The target is an ESAT-6-like protein from Bacillales.

Target sequence: MAIEGISISLGEVSKTAGTIRTLNNSLSDRLDQIMKAMNDLESTWSSDASTTIRNKFNSLSPRFKEYYQVVDSYASFLDTTVTNYDTAETQINNNASAFK

Starting minibinder sequence: GRDDRRDRRDRRRELKLFDRRIRDEFLKRGKAFRSSFSFELEELVIDFERYRRKKRDRHDRDDREEKDKIKRQFRKLFRALRRIFEKMRIKFRR

Predicted starting complex, target first:
């Protein structure tokens, strides 16, 4: 009989949360770099096409911010979940240890 | 003893149910958002390629280098976004 559901390792969850947060911050930094590069190009890149491309990027920027918040909220949820589980395990172990 | 084992089991169950509920919601929203976002990023890359080809006659090398730099940064952004969603999907497969 197959096991239903996903086996969860607190170590893997914590590592994944850290990786997701690092990638999310790198994504935000790269967005800033693209915005700077497009602004630097603006004075030397004058055409309807360059304006159209810049406008498309500007319309994506708020969606990047929305996306960043969703991903960050998920990473924060994972961190909180691990912390709450560790707290419960520590309390259980402390109660057992107090019974030396 | 028995209360300690039950508390630990109940906490693990609560954690799994809570994580599953939130994971399903984020994966649902993330999947729909990622698909739409990936399409718009691809359209932006295509527009950069079309624009670069149309401006070939101007022979402005500095403009071409900056356009290529911007295109490379968008590709790096797209790759980073995919890695985030793959990490999320791998950890919570069903």
């Amino acid at each position: 009989m197959a096991i239903e559901g996903i086996s969860i390792s607190l170590g893997e969850v914590s590592k994944t949360a850290g990786t997701i947060r690092t990638l999310n911050n790198s994504l935000s930094d790269r967005l800033d770099q693209i915005m700077k590069a497009m602004n630097d190009l603006e004075s030397t890149w004058s055409s309807d096409a360059s304006t159209t491309i810049r406008n498309k990027f500007n319309s994506l920027s708020p969606r990047f911010k929305e996306y960043y918040q969703v991903v960050d909220s998920y990473a924060s949820f994972l961190d909180t979940t691990v912390t709450n589980y560790d707290t419960a395990e520590t309390q259980i172990n402390n109660n057992a240890s107090a019974f030396k | 003893g028995r209360d300690d084992r039950r508390d630990r089991r109940d906490r693990r169950r609560e954690l799994k149910l809570f994580d599953r509920r939130i994971r399903d919601e984020f994966l649902k929203r993330g999947k729909a958002f990622r698909s739409s976002f990936s399409f718009e990023l691809e359209e932006l890359v295509i527009d950069f390629e079309r624009y670069r080809r149309k401006k070939r006659d101007r022979h402005d090398r500095d403009d071409r280098e900056e356009k290529d730099k911007i295109k490379r940064q968008f590709r790096k952004l797209f790759r980073a976004l995919r890695r985030i969603f793959e990490k999320m999907r791998i950890k919570f497969r069903r």

All structures and binding effects described here are predicted by computation, and none has been measured in a laboratory.

## Mutant 1

What does Arg11→Thr do in the binder's first helix? The starting design, our first baseline, cannot be placed reliably on the target, so the arginine's partners are unknown.

Predicted affinity decreases, and Arg11 stays. The mutant's placement is also uncertain. Threonine's β-branched side chain suits helices poorly, which may contribute.

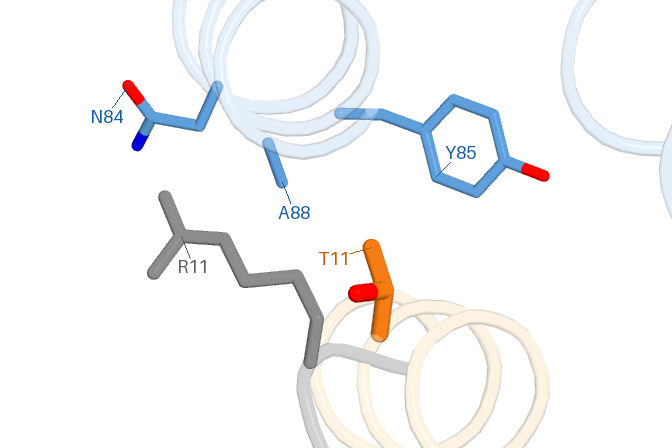
Arg11→Thr, with the old side chain in gray, the new one in orange, and target Asn84, Tyr85 and Ala88 in blue. The close-ups each come from a single predicted structure, whose polar contacts are dashed; the text goes by what most predictions agree on, which may be fewer bonds.

## Mutant 2

How does the binder respond to Phe74→Thr + Met88→Lys, which makes two hydrophobic positions in its third helix polar? Neither original residue has contacts that can be assigned.

The pair is computed to be unfavorable and is dropped. No dependable binding geometry emerges. Losing nonpolar surface is a plausible cause, but the effects of the two replacements cannot be separated.

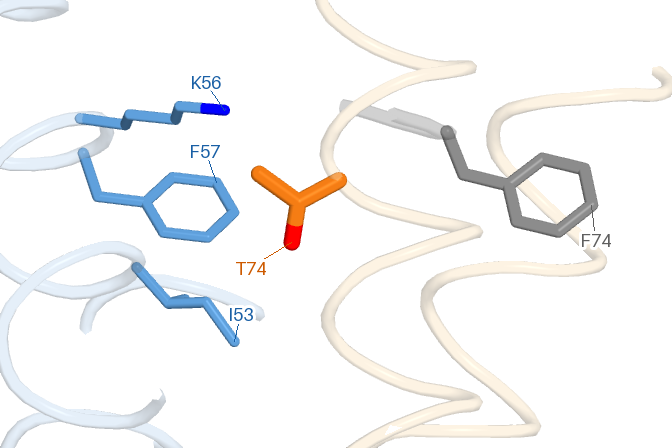
Phe74→Thr near target Ile53, Lys56 and Phe57, with the old binder laid onto the mutant's pose.

## Mutant 3

What follows from Glu40→Phe + Leu77→Glu, which removes a negative charge from the binder's second helix and adds one to its third? The original residues again have no established partners.

Predicted binding is essentially unchanged, so the baseline stands. With the complex still poorly defined, two small effects cannot be told apart from two that cancel.

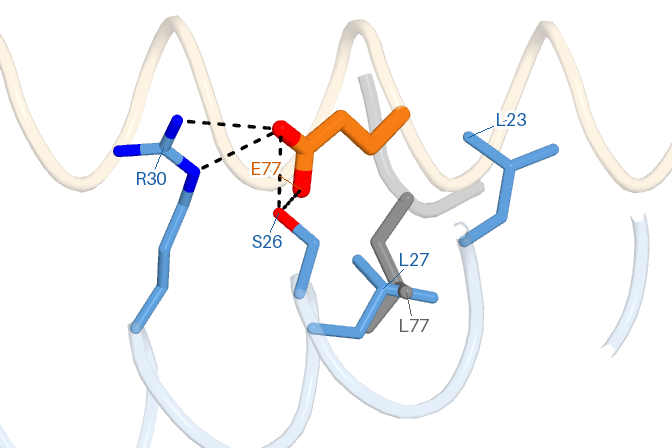
Leu77→Glu near target Leu23, Ser26, Leu27 and Arg30, with the old binder laid onto the mutant's pose.

## Mutant 4

Does Asp63→Glu, lengthening an acidic side chain in the binder's third helix, make a difference? What the aspartate touches is unknown.

The mutant ranks about the same and is not kept. It has no reliable placement either. The replacement preserves the charge and adds only a methylene group, which may be why it matters so little.

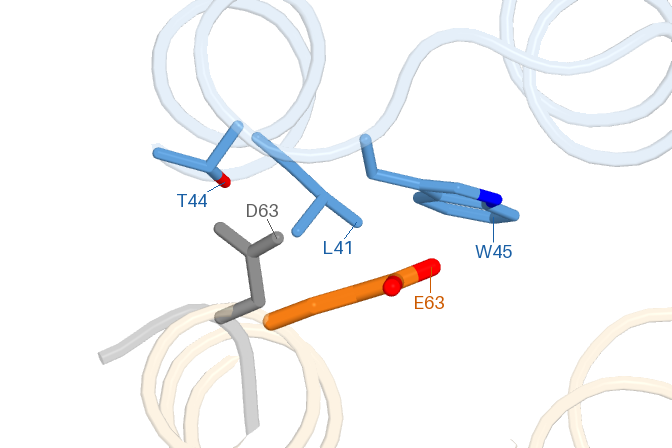
Asp63→Glu beside target Leu41, Thr44 and Trp45.

## Mutant 5

What happens with Lys16→Arg + Lys76→Glu, a conservative change in a binder loop together with a charge reversal in the third helix? Neither lysine has known contacts.

Predicted affinity increases, and this mutant becomes the baseline. The binder now takes a well-defined position, with its Glu76 against target Arg30 and its Arg16 just grazing target Ile6. An acid probably suits the neighborhood of Arg30 better than a lysine does, although neither replacement is tested alone.

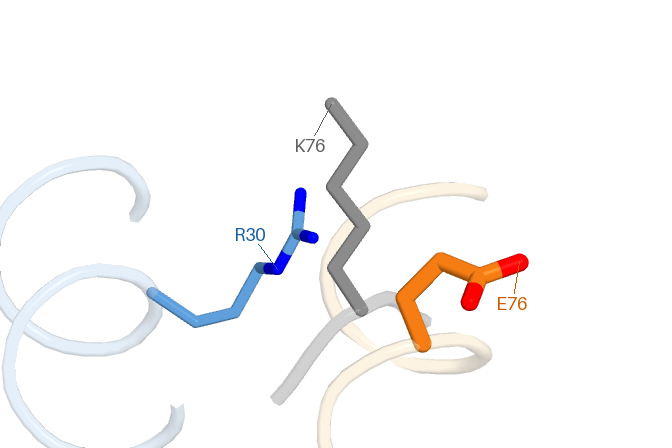
Lys76→Glu beside target Arg30.

## Mutant 6

Binder Leu15 lies in a loop and rests against target Tyr85. What is the effect of Leu15→Glu?

The replacement is predicted to diminish binding, and leucine stays. The mutant can no longer be positioned with confidence. A carboxylate is costly to remove from water and is probably a poor substitute for leucine against an aromatic ring.

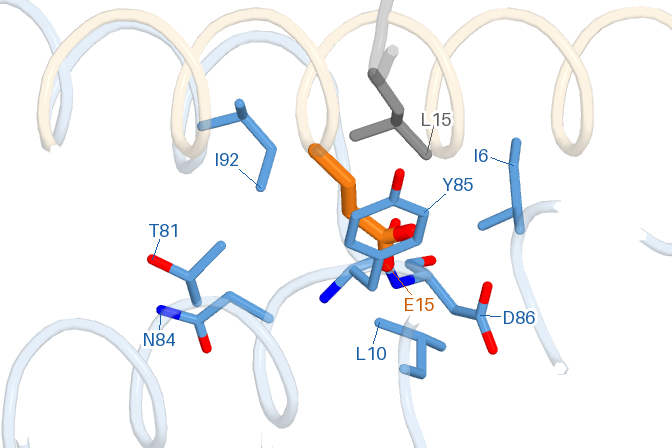
Leu15→Glu laid onto the baseline pose, among target residues including Ile6, Leu10, Thr81 and Tyr85.

## Mutant 7

In the second helix, binder Glu40 touches target Leu60 and forms a salt bridge with target Arg63. How does Glu40→Arg fare?

It ranks worse and is set aside. Its binding geometry is uncertain, but repulsion from target Arg63 is a reasonable explanation. Mutant 3 removes this glutamate without a net penalty, though it introduces no positive charge and starts from a design with no established salt bridge.

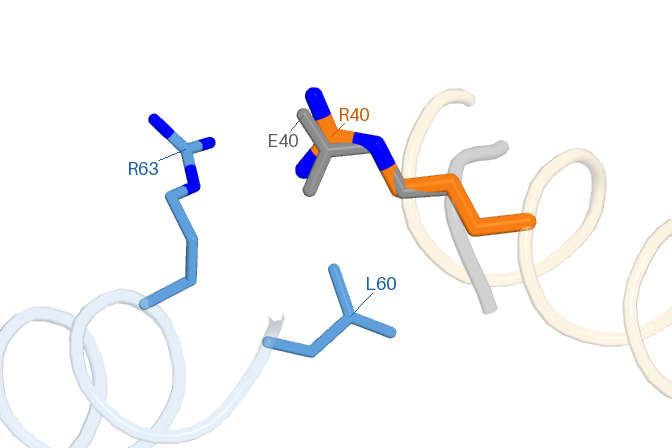
Glu40→Arg laid onto the baseline pose, beside target Leu60 and Arg63.

## Mutant 8

Binder Met88, in the third helix, lies against target Tyr74 and hydrogen-bonds to it through the backbone. What does Met88→Trp bring?

Predicted binding is reduced, so methionine remains. No trustworthy contacts can be read from the mutant. Lysine here is also part of an unfavorable pair in mutant 2, so the site may prefer a flexible, nonpolar side chain of moderate size.

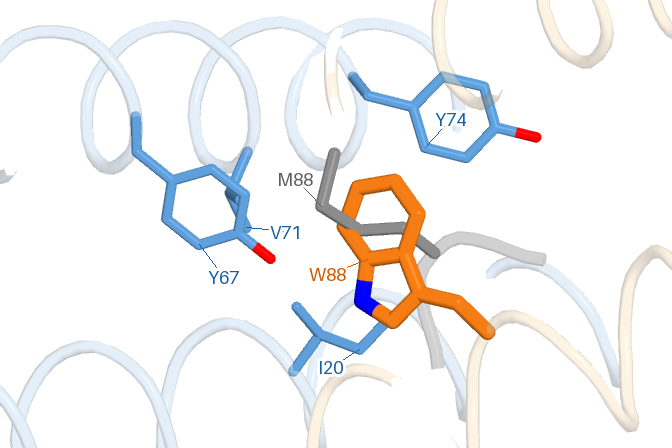
Met88→Trp with target Ile20, Tyr67, Val71 and Tyr74.

## Mutant 9

Binder Asp63 hydrogen-bonds to target Thr44 and touches target Trp45. Does reversing its charge with Asp63→Lys matter?

Predicted affinity stays about level, and the baseline keeps aspartate. The lysine contacts both target residues and hydrogen-bonds to the backbone of Thr44. Elsewhere, binder Leu15 gains contact with target Ile6, while binder Leu44 loses target Ile53. Taken with mutant 4, this suggests that position 63 accepts polar side chains of either charge.

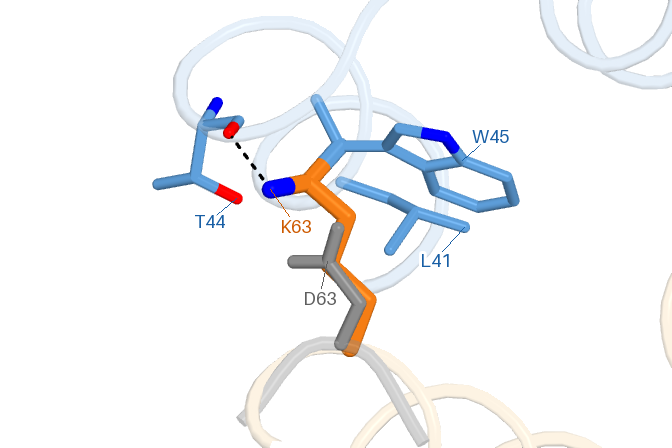
Asp63→Lys beside target Leu41, Thr44 and Trp45.

## Mutant 10

In the current baseline, binder Arg11 only brushes target Glu89. What comes of placing an aromatic ring there with Arg11→Phe?

The change is computed to be unfavorable and is discarded. The binder's placement becomes unreliable, which so slight a contact does not explain. Since threonine also ranks worse, arginine may matter for its charge or its support of the first helix.

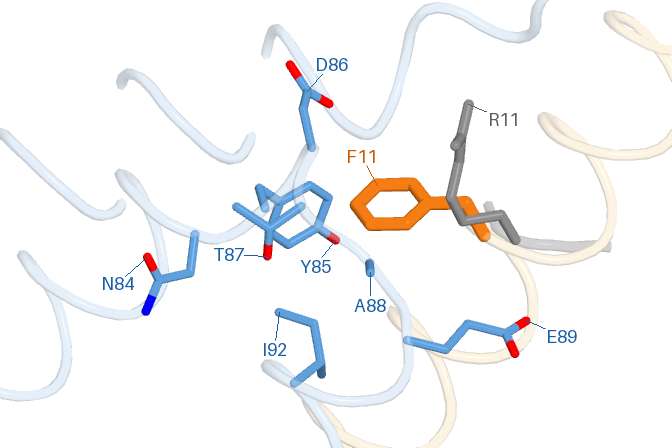
Arg11→Phe laid onto the baseline pose, near target residues including Tyr85, Ala88, Glu89 and Ile92.

## Mutant 11

Binder Phe33, in the second helix, packs against target Arg63 and Tyr67. How does the larger ring system of Phe33→Trp affect the design?

Predicted affinity decreases, and the replacement is not carried forward. The mutant lacks a well-defined position on the target. Tryptophan's bulky indole may crowd the space between the binder and target helices.

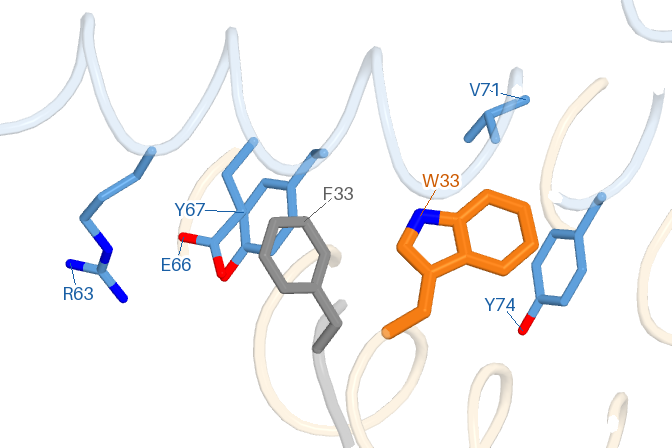
Phe33→Trp with target Arg63, Glu66, Tyr67, Val71 and Tyr74.

## Mutant 12

Binder Arg12, in the first helix, contacts target Ile6, while binder Phe92, in the terminal loop, meets target Ser9 and Val13. What results from Arg12→Tyr + Phe92→Leu?

The double mutant ranks worse, leaving the baseline as it is. Its contacts cannot be assigned. Leucine may cover less of the target than phenylalanine, or tyrosine may fit poorly at position 12; either replacement could be responsible.

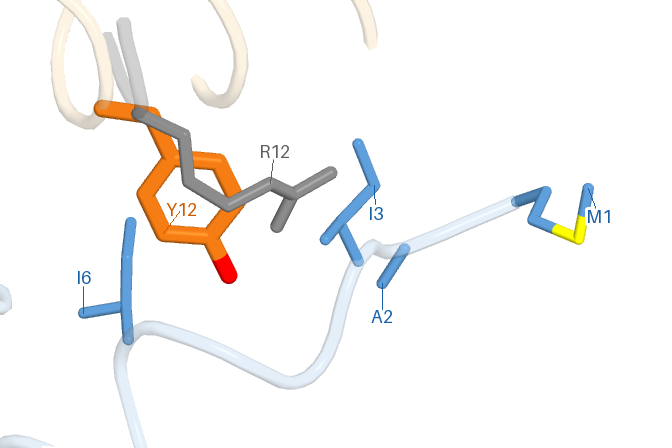
Arg12→Tyr laid onto the baseline pose, beside target Met1, Ala2, Ile3 and Ile6.

## Mutant 13

Early in the second helix, binder Ile22 sits against target Phe77. What does the smaller, more polar side chain of Ile22→Thr do?

It is predicted to boost binding and joins the baseline. Thr22 still touches target Phe77, but the binder shifts, bringing its Arg23 onto that ring too. Binder Leu15 leaves target Tyr85, and binder Phe85 leaves target Tyr67. The benefit may come from a smaller side chain letting the helix settle differently, as the hydroxyl shows no hydrogen bond to the target.

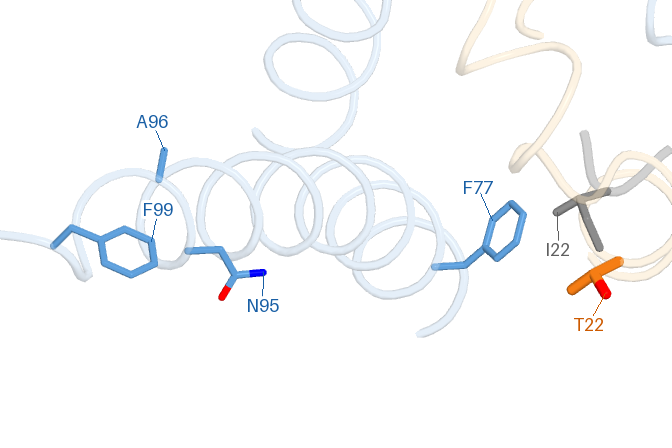
Ile22→Thr with target Phe77, Asn95, Ala96 and Phe99.

## Mutant 14

Further along the second helix, binder Leu44 contacts target Ile53, Lys56 and Phe57. Does moving the side chain's branch point with Leu44→Ile change anything?

Predicted binding is improved, making this the new baseline. Ile44 keeps target Lys56 and Phe57 and trades Ile53 for Leu60. Binder Asp47 takes up the contact with target Ile53, and binder Leu41 reaches target Phe57. Because leucine and isoleucine are equal in size and both nonpolar, a closer match of shape is the likely reason.

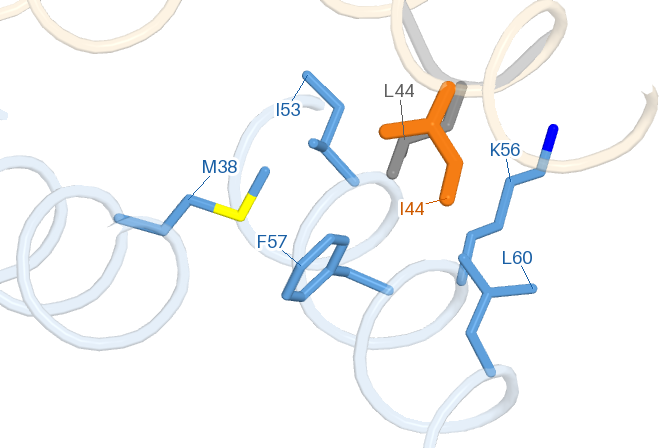
Leu44→Ile with target Met38, Ile53, Lys56, Phe57 and Leu60.

## Mutant 15

Binder Phe26, also in the second helix, lies across target Ser73, Tyr74 and Phe77. How does Phe26→Trp compare?

Predicted binding is reduced, and phenylalanine is retained. The tryptophan keeps target Ser73 and Tyr74 but touches Val70 in place of Phe77. Binder Arg23 also loses its hydrogen bond to target Tyr74. The new contact probably fails to repay the loss of aromatic packing and of that bond.

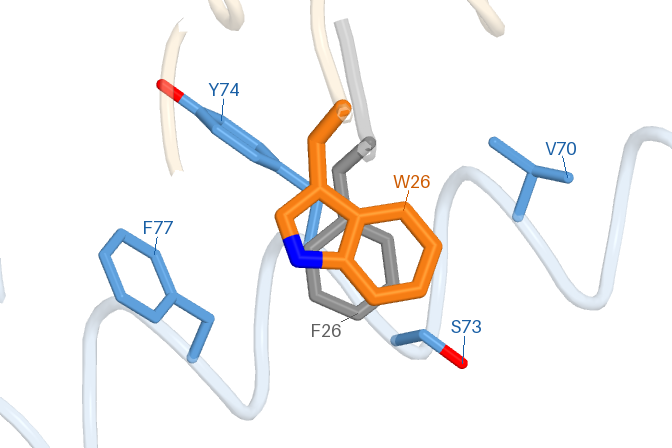
Phe26→Trp with target Val70, Ser73, Tyr74 and Phe77.

## Mutant 16

Binder Phe33 now touches only target Tyr67. What happens when Phe33→Ile exchanges its ring for a branched aliphatic side chain?

The replacement is computed to be favorable and is kept. Ile33 meets target Glu66, Tyr67 and Val70. Binder Arg29 gains a salt bridge with target Glu66, binder Phe18 settles against target Tyr85, and binder Phe37 trades target Leu60 for Arg63. Binder Tyr51 loses target Ser50 and Ile53. Given tryptophan's result here, a compact side chain seems to let the helices fit together better.

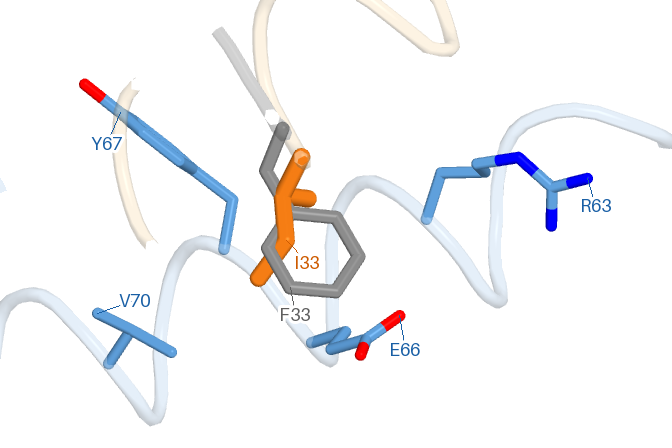
Phe33→Ile with target Arg63, Glu66, Tyr67 and Val70.

## What this target wants

The best design is mutant 16, carrying Lys16→Arg + Ile22→Thr + Phe33→Ile + Leu44→Ile + Lys76→Glu. It ranks far better than the start, and its interface is predicted with confidence.

Final sequence: GRDDRRDRRDRRRELRLFDRRTRDEFLKRGKAIRSSFSFELEEIVIDFERYRRKKRDRHDRDDREEKDKIKRQFRELFRALRRIFEKMRIKFRR

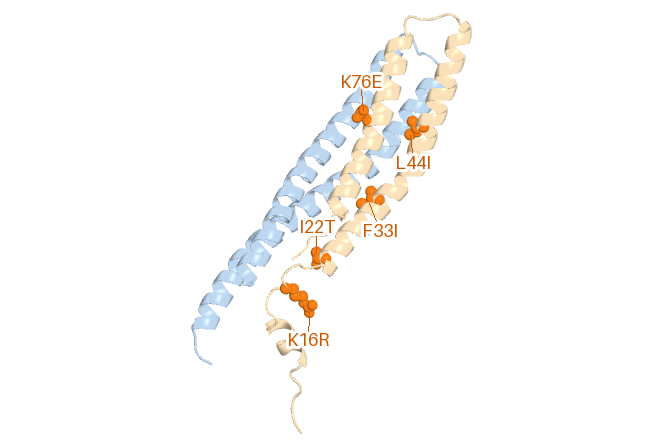
The whole final complex, with the target in pale blue, the binder in pale orange, and side chains that differ from the start as orange spheres.

The predictions favor a long, largely hydrophobic face built from the binder's second and third helices. On the second helix, they prefer a small threonine at 22 and phenylalanine at 26 against target Phe77, isoleucine at 33 against target Tyr67 and Val70, and isoleucine at 44 against target Phe57 and Leu60. Binder Phe37 and Leu41 continue this strip. At its ends, binder Phe18 covers target Tyr85, and binder Phe48 and Tyr51 meet target Trp45.

On the third helix, nonpolar binder residues Ile70, Phe74, Leu77, Leu81 and Ile84 line the target helix from Leu23 to Leu41, and binder Met88 meets target Val71 and Tyr74. Most of these roles rest on modelled contacts, without an isolated replacement to test them.

Around this face, the models favor complementary polar groups: binder Glu76 beside target Arg30, binder Arg29 with target Glu66, binder Asp47 with target Lys56, and binder Arg23 hydrogen-bonded to target Tyr74. Binder position 63 appears to tolerate either charge.

The predictions argue against tryptophan at binder positions 26, 33 and 88, glutamate at 15, arginine at 40, and threonine or phenylalanine at 11. They also disfavor Phe74→Thr + Met88→Lys and Arg12→Tyr + Phe92→Leu as pairs. Overall, they favor side chains that match the target's shape and charge over those that simply add bulk.